# Substitutions in a minibinder against a Streptomyces lectin

Target, a lectin from Streptomyces: MSSTVCTPWFFPGRLGAGRMLGVGEYLTSPSGRNTLVMQTDGNLVAYVPGRPVWASGTRIPGTVLWMQGDGNLVLVAPGNRPIWATGTSGPGAYLQMQNDANVVIYRNGTPLWASNTAGR

Starting binder: QLDDLDENSPVFANWDRVNGRPAVKVLRADGTLETIPLEDFDPQAYARRKARFRELVASGRAIALARRLQRRLRREDPEMARDFEEEYREPLQ

Folding the sequences together gives this model.
Amino acid sequence: MSSTVCTPWFFPGRLGAGRMLGVGEYLTSPSGRNTLVMQTDGNLVAYVPGRPVWASGTRIPGTVLWMQGDGNLVLVAPGNRPIWATGTSGPGAYLQMQNDANVVIYRNGTPLWASNTAGR
Amino acid sequence: QLDDLDENSPVFANWDRVNGRPAVKVLRADGTLETIPLEDFDPQAYARRKARFRELVASGRAIALARRLQRRLRREDPEMARDFEEEYREPLQ
């Protein structure tokens, strides 16, 4: 299976503004250590080797993740139903799965939101 | 002749805001680029079609199509073209 869906080797682990992470797709941190997975069960989960460190807690199969162009990060269930969101605002913001296991939304280098899982 | 990918299949899409309203800019397999209201976009169907397109590109079966779509995007929407190129850089290099 391909290791990254949206960001090739120039911007590893990044879901750019306006982009979607589809069912079963994932982002891999630049080192290859950590993954952020849009799971088939509808949960968005960050993993370090061997264990999860963060999850959205969503459980509707078919759910996908939008990094919206307005800066909101939104899980959308079948029927175009938003079921989870960070509530962030910042046109051009992007999502990053990091080597330190933190999951962060940045705009112009400024963090807007984090999973707060650095060091795990 | 790409089995599960007919000419109307959405193969790449960006969420955006057009005239102050949420919308989705959709690239279809026949090269059309259109903006549709967010409420008309089916993200689960899109995810399946995109996953199939990615498979066909990775296996080499849709390289020519992907290059044609890349050239179309470069002319019509350079920002979207950069996103497309980032996603498909390896198979299209």
């Amino acid at each position: 299976m391909s290791s990254t869906v949206c960001t090739p080797w120039f911007f590893p682990g990044r879901l750019g503004a306006g982009r979607m992470l589809g069912v079963g797709e994932y982002l891999t941190s630049p080192s290859g250590r950590n993954t952020l997975v849009m799971q088939t069960d509808g949960n968005l989960v960050a993993y370090v080797p061997g264990r999860p460190v963060w999850a959205s807690g969503t459980r509707i199969p078919g759910t996908v993740l939008w990094m919206q162009g307005d800066g909101n990060l939104v899980l959308v269930a079948p029927g175009n139903r938003p079921i989870w969101a960070t509530g962030t605002s910042g046109p051009g913001a992007y999502l990053q799965m990091q080597n330190d296991a933190n999951v962060v939304i940045y705009r112009n280098g400024t963090p807007l939101w984090a999973s707060n899982t650095a060091g795990r | 002749q790409l089995d599960d990918l007919d000419e109307n299949s959405p193969v790449f899409a960006n969420w955006d805001r057009v005239n102050g309203r949420p919308a989705v800019k959709v690239l279809r397999a026949d090269g059309t680029l259109e903006t549709i209201p967010l409420e008309d976009f089916d993200p689960q169907a899109y995810a399946r079609r995109k996953a199939r397109f990615r498979e066909l590109v990775a296996s080499g079966r849709a390289i020519a199509l992907a290059r044609r779509l890349q050239r179309r995007l470069r002319r019509e929407d350079p920002e979207m073209a950069r996103d497309f190129e980032e996603e498909y850089r390896e198979p299209l290099q």

All structures and binding effects described here are computed predictions, and none has been measured.

## The target's Trp66 surface and Trp9 loop

The first variant combines Phe12Trp and Phe41Asn. In the starting binder, Phe12 rests against target Arg19, while Phe41 lies on target Trp66 and hydrogen-bonds through its backbone to target Asn80. Predicted affinity decreases sharply, and no reliable binding pose emerges. Asparagine probably cannot replace a ring against tryptophan, though the bulkier Trp12 may also interfere.

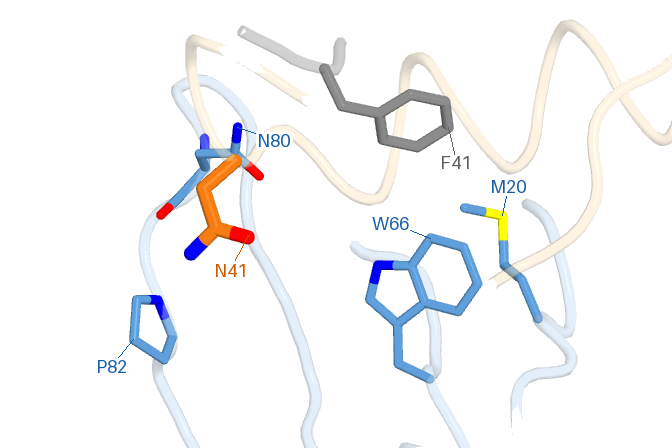
Phe41Asn overlaid on the starting pose near target Trp66 and Asn80, with the old side chain gray, the new one orange and target residues blue. Throughout, dashed lines are the polar contacts of just the one model drawn; a bond that most other predictions lack is treated as absent in the text.

Leu33Ile and Glu86Ile come next. Binder Leu33, in strand 3, has no stable target contact, and Glu86, in helix 3, only grazes target Phe11. The variant is a much better predicted binder and becomes the current lead. Ile86 settles against target Trp9 and Phe10, where a nonpolar side chain plausibly suits the rings better than a carboxylate. Ile33 makes no lasting contact, but an effect through the fold remains possible.

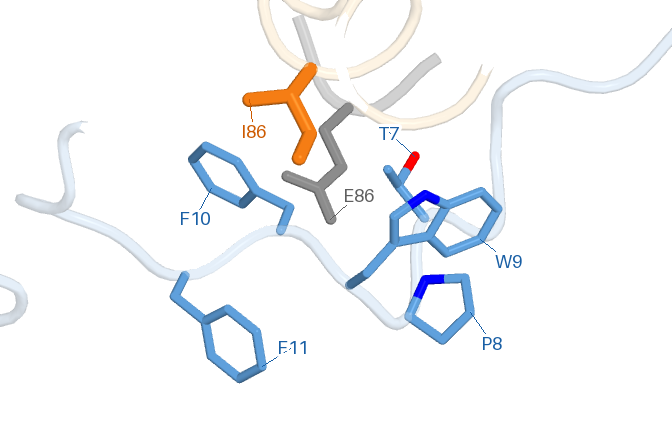
Glu86Ile beside target Trp9, Phe10 and Phe11.

Pro43Leu and Gln44Met alter binder helix 1. Pro43 touches target Asn80, while Gln44 hydrogen-bonds to the backbone of target Gly62 and Val76 and leans on Pro78. Predicted affinity decreases greatly. Leu43 reaches target Val64 and Val76, and Met44 keeps only the Pro78 contact. The pose shifts: binder Arg54 and Glu85 meet target Phe10 and Phe11, respectively, but binder Asn14 and Glu87 release target Arg19, and binder Arg89 leaves Phe10. The new packing apparently cannot repay the lost polar bonds.

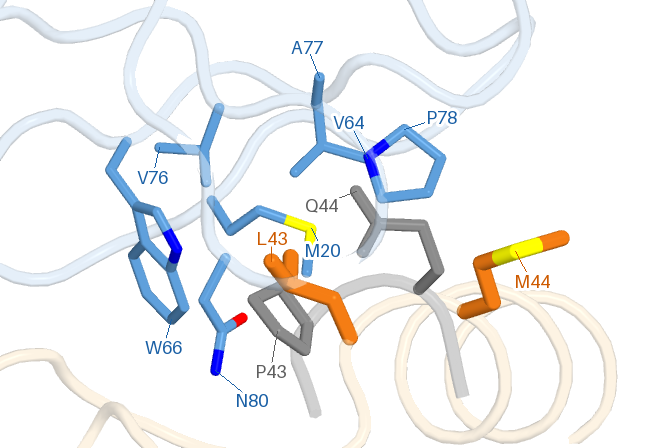
Pro43Leu and Gln44Met near target Val64, Val76, Pro78 and Asn80.

## Binder strand 1 and the flanking helices

Ala13Gly and Lys50Phe replace a strand residue whose backbone hydrogen-bonds to target Arg19 and a helix 1 lysine that forms a salt bridge with target Glu25. This is a far poorer predicted binder, with no dependable pose. Glycine may loosen the strand, and phenylalanine offers the glutamate no countercharge.

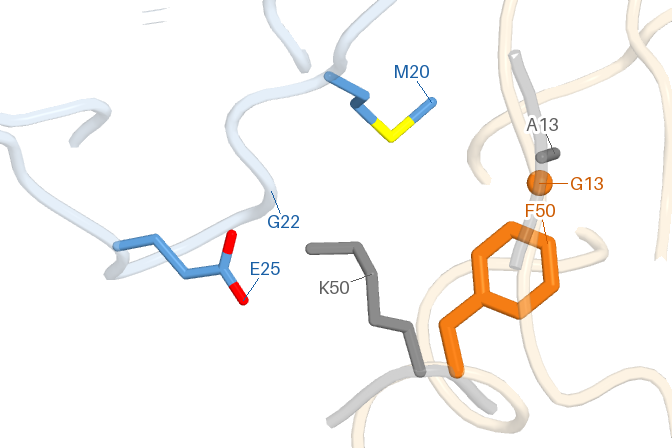
Lys50Phe and Ala13Gly overlaid on the lead's pose, with target Met20, Gly22 and Glu25.

Trp15Thr is paired with Gln44Leu. Binder Trp15 forms a backbone-to-backbone hydrogen bond with target Gly18 and packs against Gly18, Trp66, Gln68, Gly69 and Asp70; binder Gln44 bonds to the target backbone. Predicted affinity decreases steeply, and the binder cannot be placed reliably. Threonine is probably too small to cover the tryptophan's site, and leucine's side chain cannot hydrogen-bond.

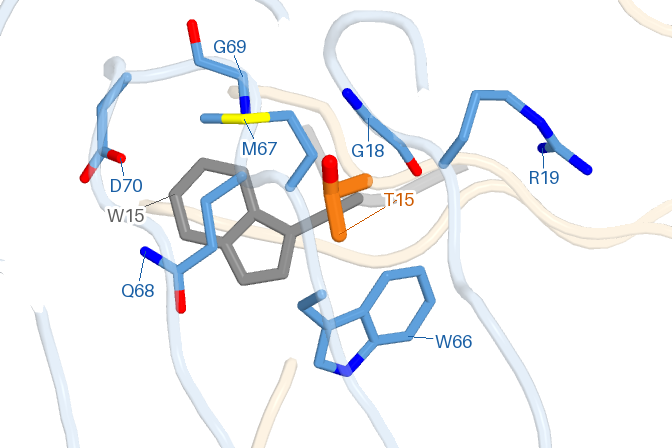
Trp15Thr overlaid on the lead's pose among target Gly18, Trp66, Gln68 and Asp70.

Asn14Asp and Phe41Gln change the binder asparagine that hydrogen-bonds to target Arg19 and the ring that covers target Trp66. The result is a much poorer predicted binder without a convincing pose. Aspartate might seem suited to a neighboring arginine, but any benefit could be masked by another polar replacement of Phe41.

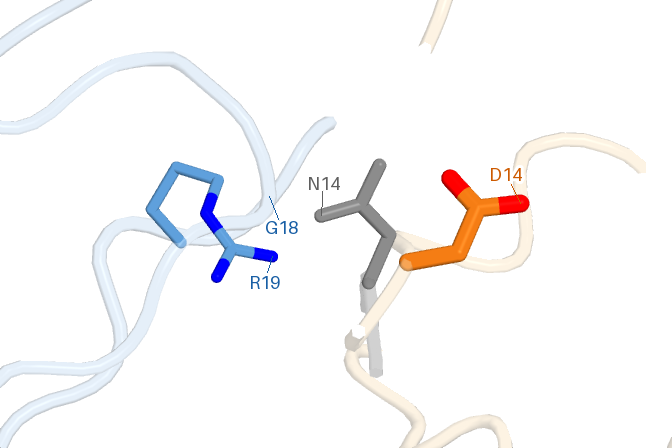
Asn14Asp overlaid on the lead's pose beside target Gly18 and Arg19.

In binder helix 3, Glu87Tyr and Arg89Phe introduce aromatic rings. Glu87 forms a salt bridge with target Arg19 while lying near the like-charged target Glu25, and Arg89 rests on target Phe10. Predicted affinity decreases substantially, leaving no trustworthy pose. Losing the salt bridge is one plausible cause, and poor fit of the rings is another.

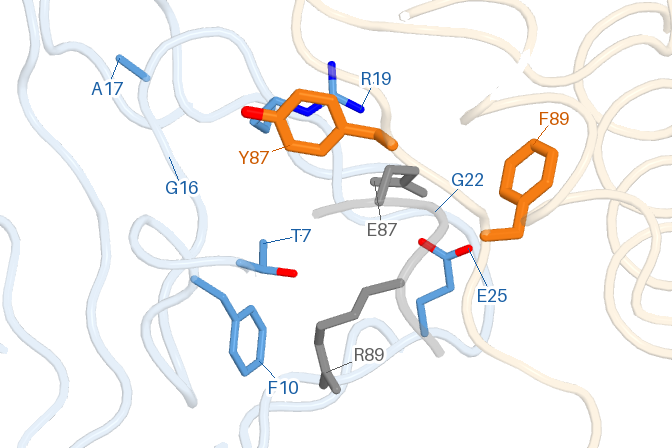
Arg89Phe and Glu87Tyr overlaid on the lead's pose near target Phe10, Arg19 and Glu25.

Trp15Ser and Phe41Thr replace the binder rings that both contact target Trp66. The variant is a far poorer predicted binder, and its placement is unresolved. Small hydroxyl-bearing side chains would likely leave much of this surface uncovered.

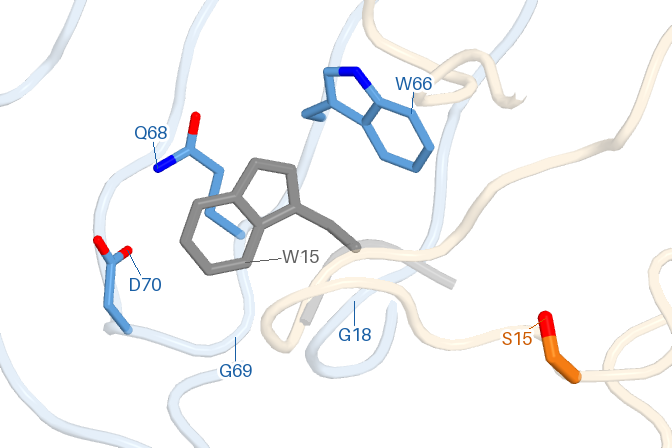
Trp15Ser overlaid on the lead's pose, with target Gly18, Trp66 and Gln68.

## Around the target's Arg19

Arg74Ala changes a helix 2 residue with no stable target contact, and Glu87Arg reverses the charge of the binder's salt-bridge partner for target Arg19. Predicted affinity decreases by a wide margin. Ala74 also stays off the target, Arg87 sits close to Arg19, and binder Arg89 loses target Phe10. Exchanging attraction for repulsion is the likeliest explanation.

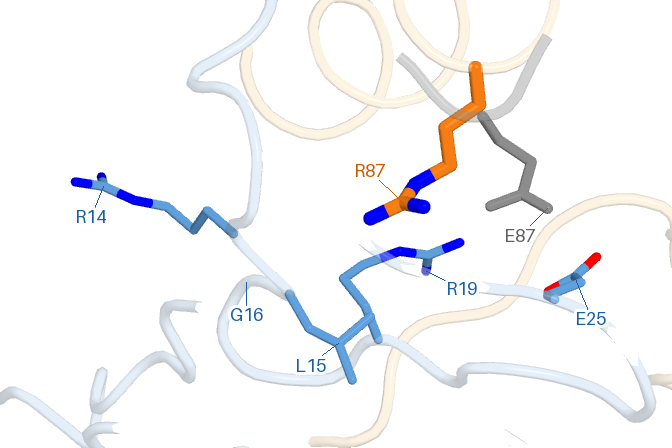
Glu87Arg near target Arg19 and Glu25.

Phe12Tyr adds a hydroxyl to the binder ring on target Arg19, while Glu85Asp shortens a helix 3 residue that brushes target Trp9. A much poorer predicted binder results, with no credible pose. The earlier contacts do not explain so large an effect from such conservative substitutions.

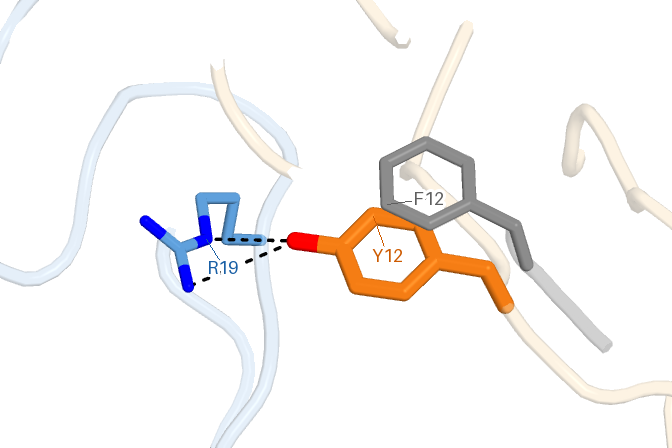
Phe12Tyr beside target Arg19.

Ala13Ser and Arg74Lys follow. Binder Ala13 bonds to target Arg19 through its backbone, and Arg74 has no regular partner on the target. Predicted affinity decreases markedly, and no pose is well supported. Serine retains the same backbone groups, so the cause is unclear; either substitution might disturb the binder's own fold.

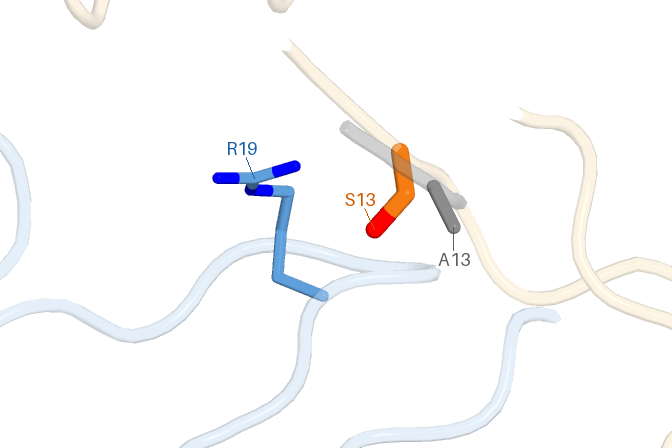
Ala13Ser next to target Arg19.

Asn14Ile and Lys50Arg replace the binder residues that hydrogen-bond to target Arg19 and pair with target Glu25, respectively. Predicted affinity increases, and this variant becomes the current lead. Ile14 gives up the hydrogen bond and packs against target Gly18, while Arg50 keeps the salt bridge despite lying near the positive Arg19. Isoleucine's preference for strands could help, as could arginine's broader charged group, but their contributions cannot be separated.

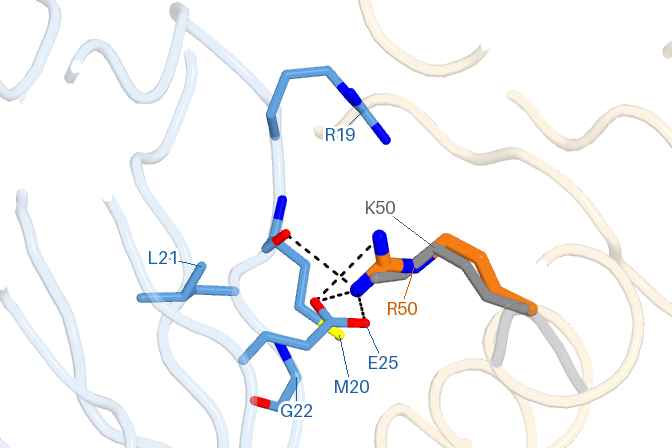
Lys50Arg with target Arg19, Met20 and Glu25.

## Binder helices 1 and 3

Ile86Leu and Arg89Val alter binder residues that, in the current lead, lie against target Trp9 and Phe10, respectively. The variant is a poorer predicted binder. Leu86 contacts target Phe10 and Phe11 instead of Trp9, Val89 makes no steady contact, and binder Ala13 loses its hydrogen bond to target Arg19. Side-chain shape and reach may matter here as well as hydrophobicity.

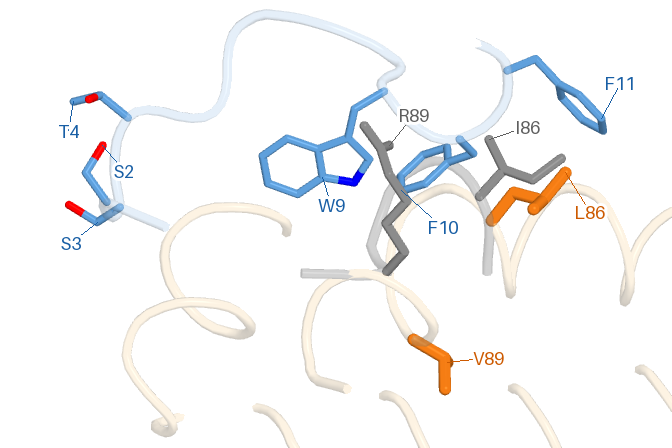
Ile86Leu and Arg89Val beside target Trp9, Phe10 and Phe11.

Arg50Gln and Arg82Phe each remove a positive charge from the binder. Arg50 pairs with target Glu25 close to Arg19, and Arg82, in helix 3, rests on target Trp9. Predicted affinity decreases heavily, with no reliable pose. As with phenylalanine at position 50, a neutral residue cannot form the salt bridge, although Phe82 may share responsibility.

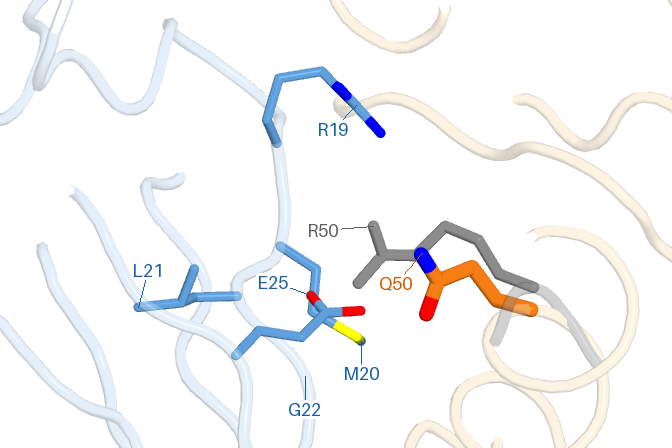
Arg50Gln overlaid on the lead's pose near target Arg19 and Glu25.

Trp15Ser returns, now with Gln44Phe. Binder Trp15 still spans the site from target Gly18 to Trp66 and Asp70, and Gln44 still bonds to the backbone of target Gly62 and Val76. This is a much poorer predicted binder whose pose is undetermined. The pair probably sacrifices both broad packing and a polar anchor.

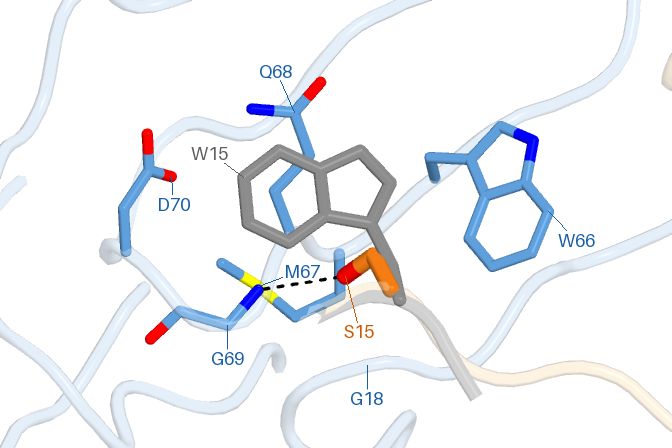
Trp15Ser among target Gly18, Trp66, Gln68 and Asp70.

Arg54Thr and Ile86Lys replace a helix 1 residue that now forms a salt bridge with target Glu25 and the binder isoleucine on target Trp9. Predicted affinity decreases. Neither new side chain holds a target contact, though binder Gln44 gains a hydrogen bond to the backbone of target Ala77. Threonine lacks the charge to pair with Glu25, and lysine, like the original glutamate, seems ill suited to the aromatic patch.

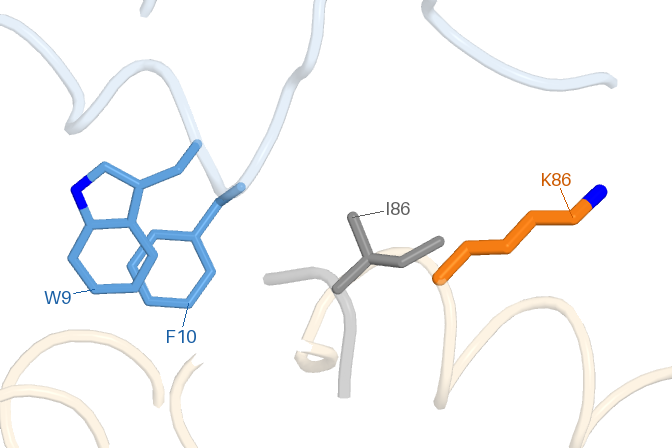
Ile86Lys beside target Trp9 and Phe10.

Arg74Ala and Glu87Arg are tried again on the current lead, where binder Arg74 has no stable contact and Glu87 pairs with target Arg19. The variant is a poorer predicted binder. Ala74 remains out of contact, and the pose shifts, with Arg87 lying on target Phe10. Binder Asp83 gains a backbone hydrogen bond to target Arg19 as Ala13 loses its own, and binder Arg54 replaces Arg50 near that like charge. The rearrangement apparently does not make up for the missing salt bridge.

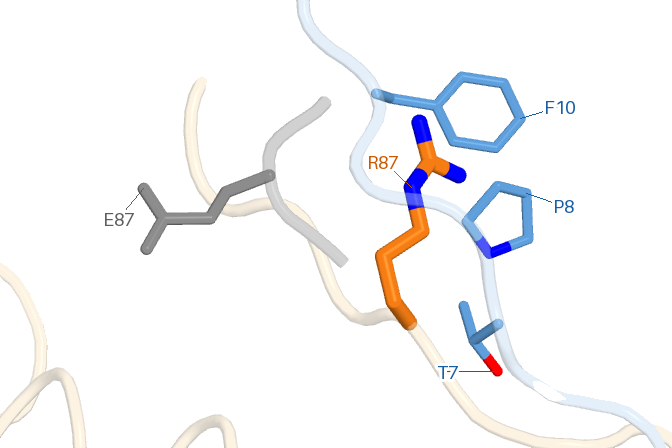
Glu87Arg near target Thr7, Pro8 and Phe10, with the earlier binder overlaid on the new pose.

## The target surface from Trp66 to Asn80

Trp15Tyr and Pro43Gln change the binder's large ring between target Gly18 and Trp66 and its proline against target Asn80. Predicted affinity decreases greatly. Tyr15 keeps the tryptophan's contacts and adds a hydrogen bond to target Asp70. Gln43 touches target Val76 and both packs against and hydrogen-bonds to Trp66 and Asn80.

Nearby, binder Tyr46 gains target Trp66, Arg50 gains target Met20, and Gln44 trades target Gly62 for Ala77. However, binder Phe41 leaves Trp66 and Leu38 loses its backbone bond to Asn80. The contacts alone do not explain the size of the decrease, but removing proline may reshape the adjoining loop.

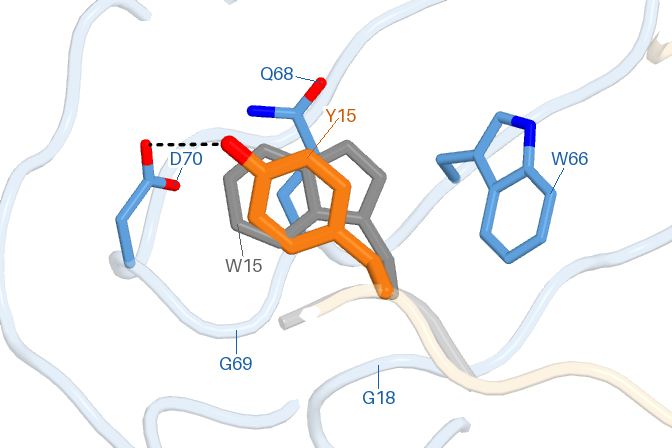
Trp15Tyr with target Gly18, Trp66, Gln68 and Asp70.

Gln44Leu is combined with Gln93Ser. Binder Gln44 bonds to the target backbone beside Pro78, whereas the terminal Gln93 has no steady contact. The variant is a far poorer predicted binder and lacks a dependable pose. Loss of the Gln44 hydrogen bonds is the more likely cause, consistent with the other nonpolar replacements there.

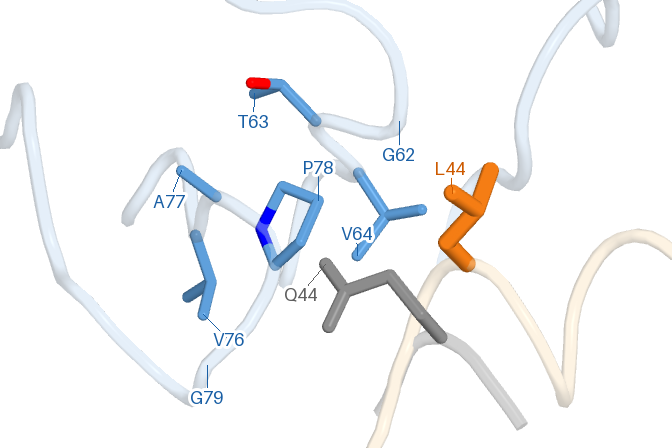
Gln44Leu near target Gly62, Val76 and Pro78.

## The interface as a whole

The best design carries Asn14Ile, Leu33Ile, Lys50Arg and Glu86Ile. It is a much better predicted binder than the start, with a confidently modelled interface.

Its sequence: QLDDLDENSPVFAIWDRVNGRPAVKVLRADGTIETIPLEDFDPQAYARRRARFRELVASGRAIALARRLQRRLRREDPEMARDFEIEYREPLQ

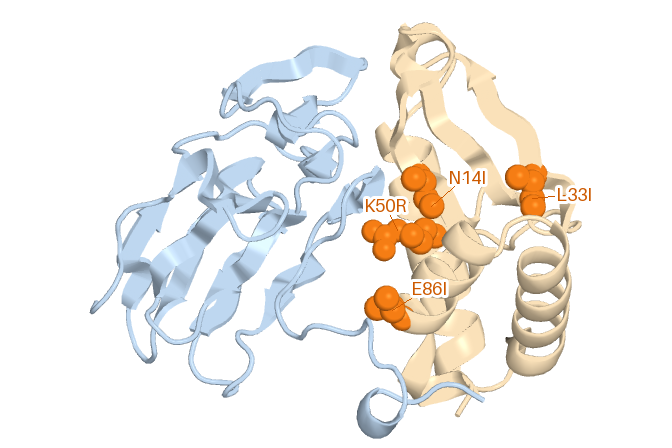
The final complex, with the target pale blue, the binder pale orange and side chains that differ from the start as orange spheres.

Because substitutions come in pairs, preferences at single positions are inferences. In binder strand 1, the predictions favor Phe12 and Ala13 against target Arg19, isoleucine at 14 against Gly18, and tryptophan at 15 reaching across to Trp66. Binder Phe41 adds aromatic cover on target Trp66, Pro43 sits against Asn80, and the amide of Gln44 bonds to exposed target backbone.

The predictions also favor complementary charges: binder Arg50 and Arg54 facing target Glu25, and binder Glu87 facing target Arg19. Binder Arg17, never varied, pairs with target Asp70. Target Trp9 and Phe10 appear best served by isoleucine at binder position 86, flanked by the long side chains of Arg82 and Arg89.

The changes to avoid, by these predictions, are smaller or polar residues at binder positions 15 and 41, replacement of Pro43, nonpolar residues at 44, charge at 86, and removal or reversal of the charges at 50, 54 and 87.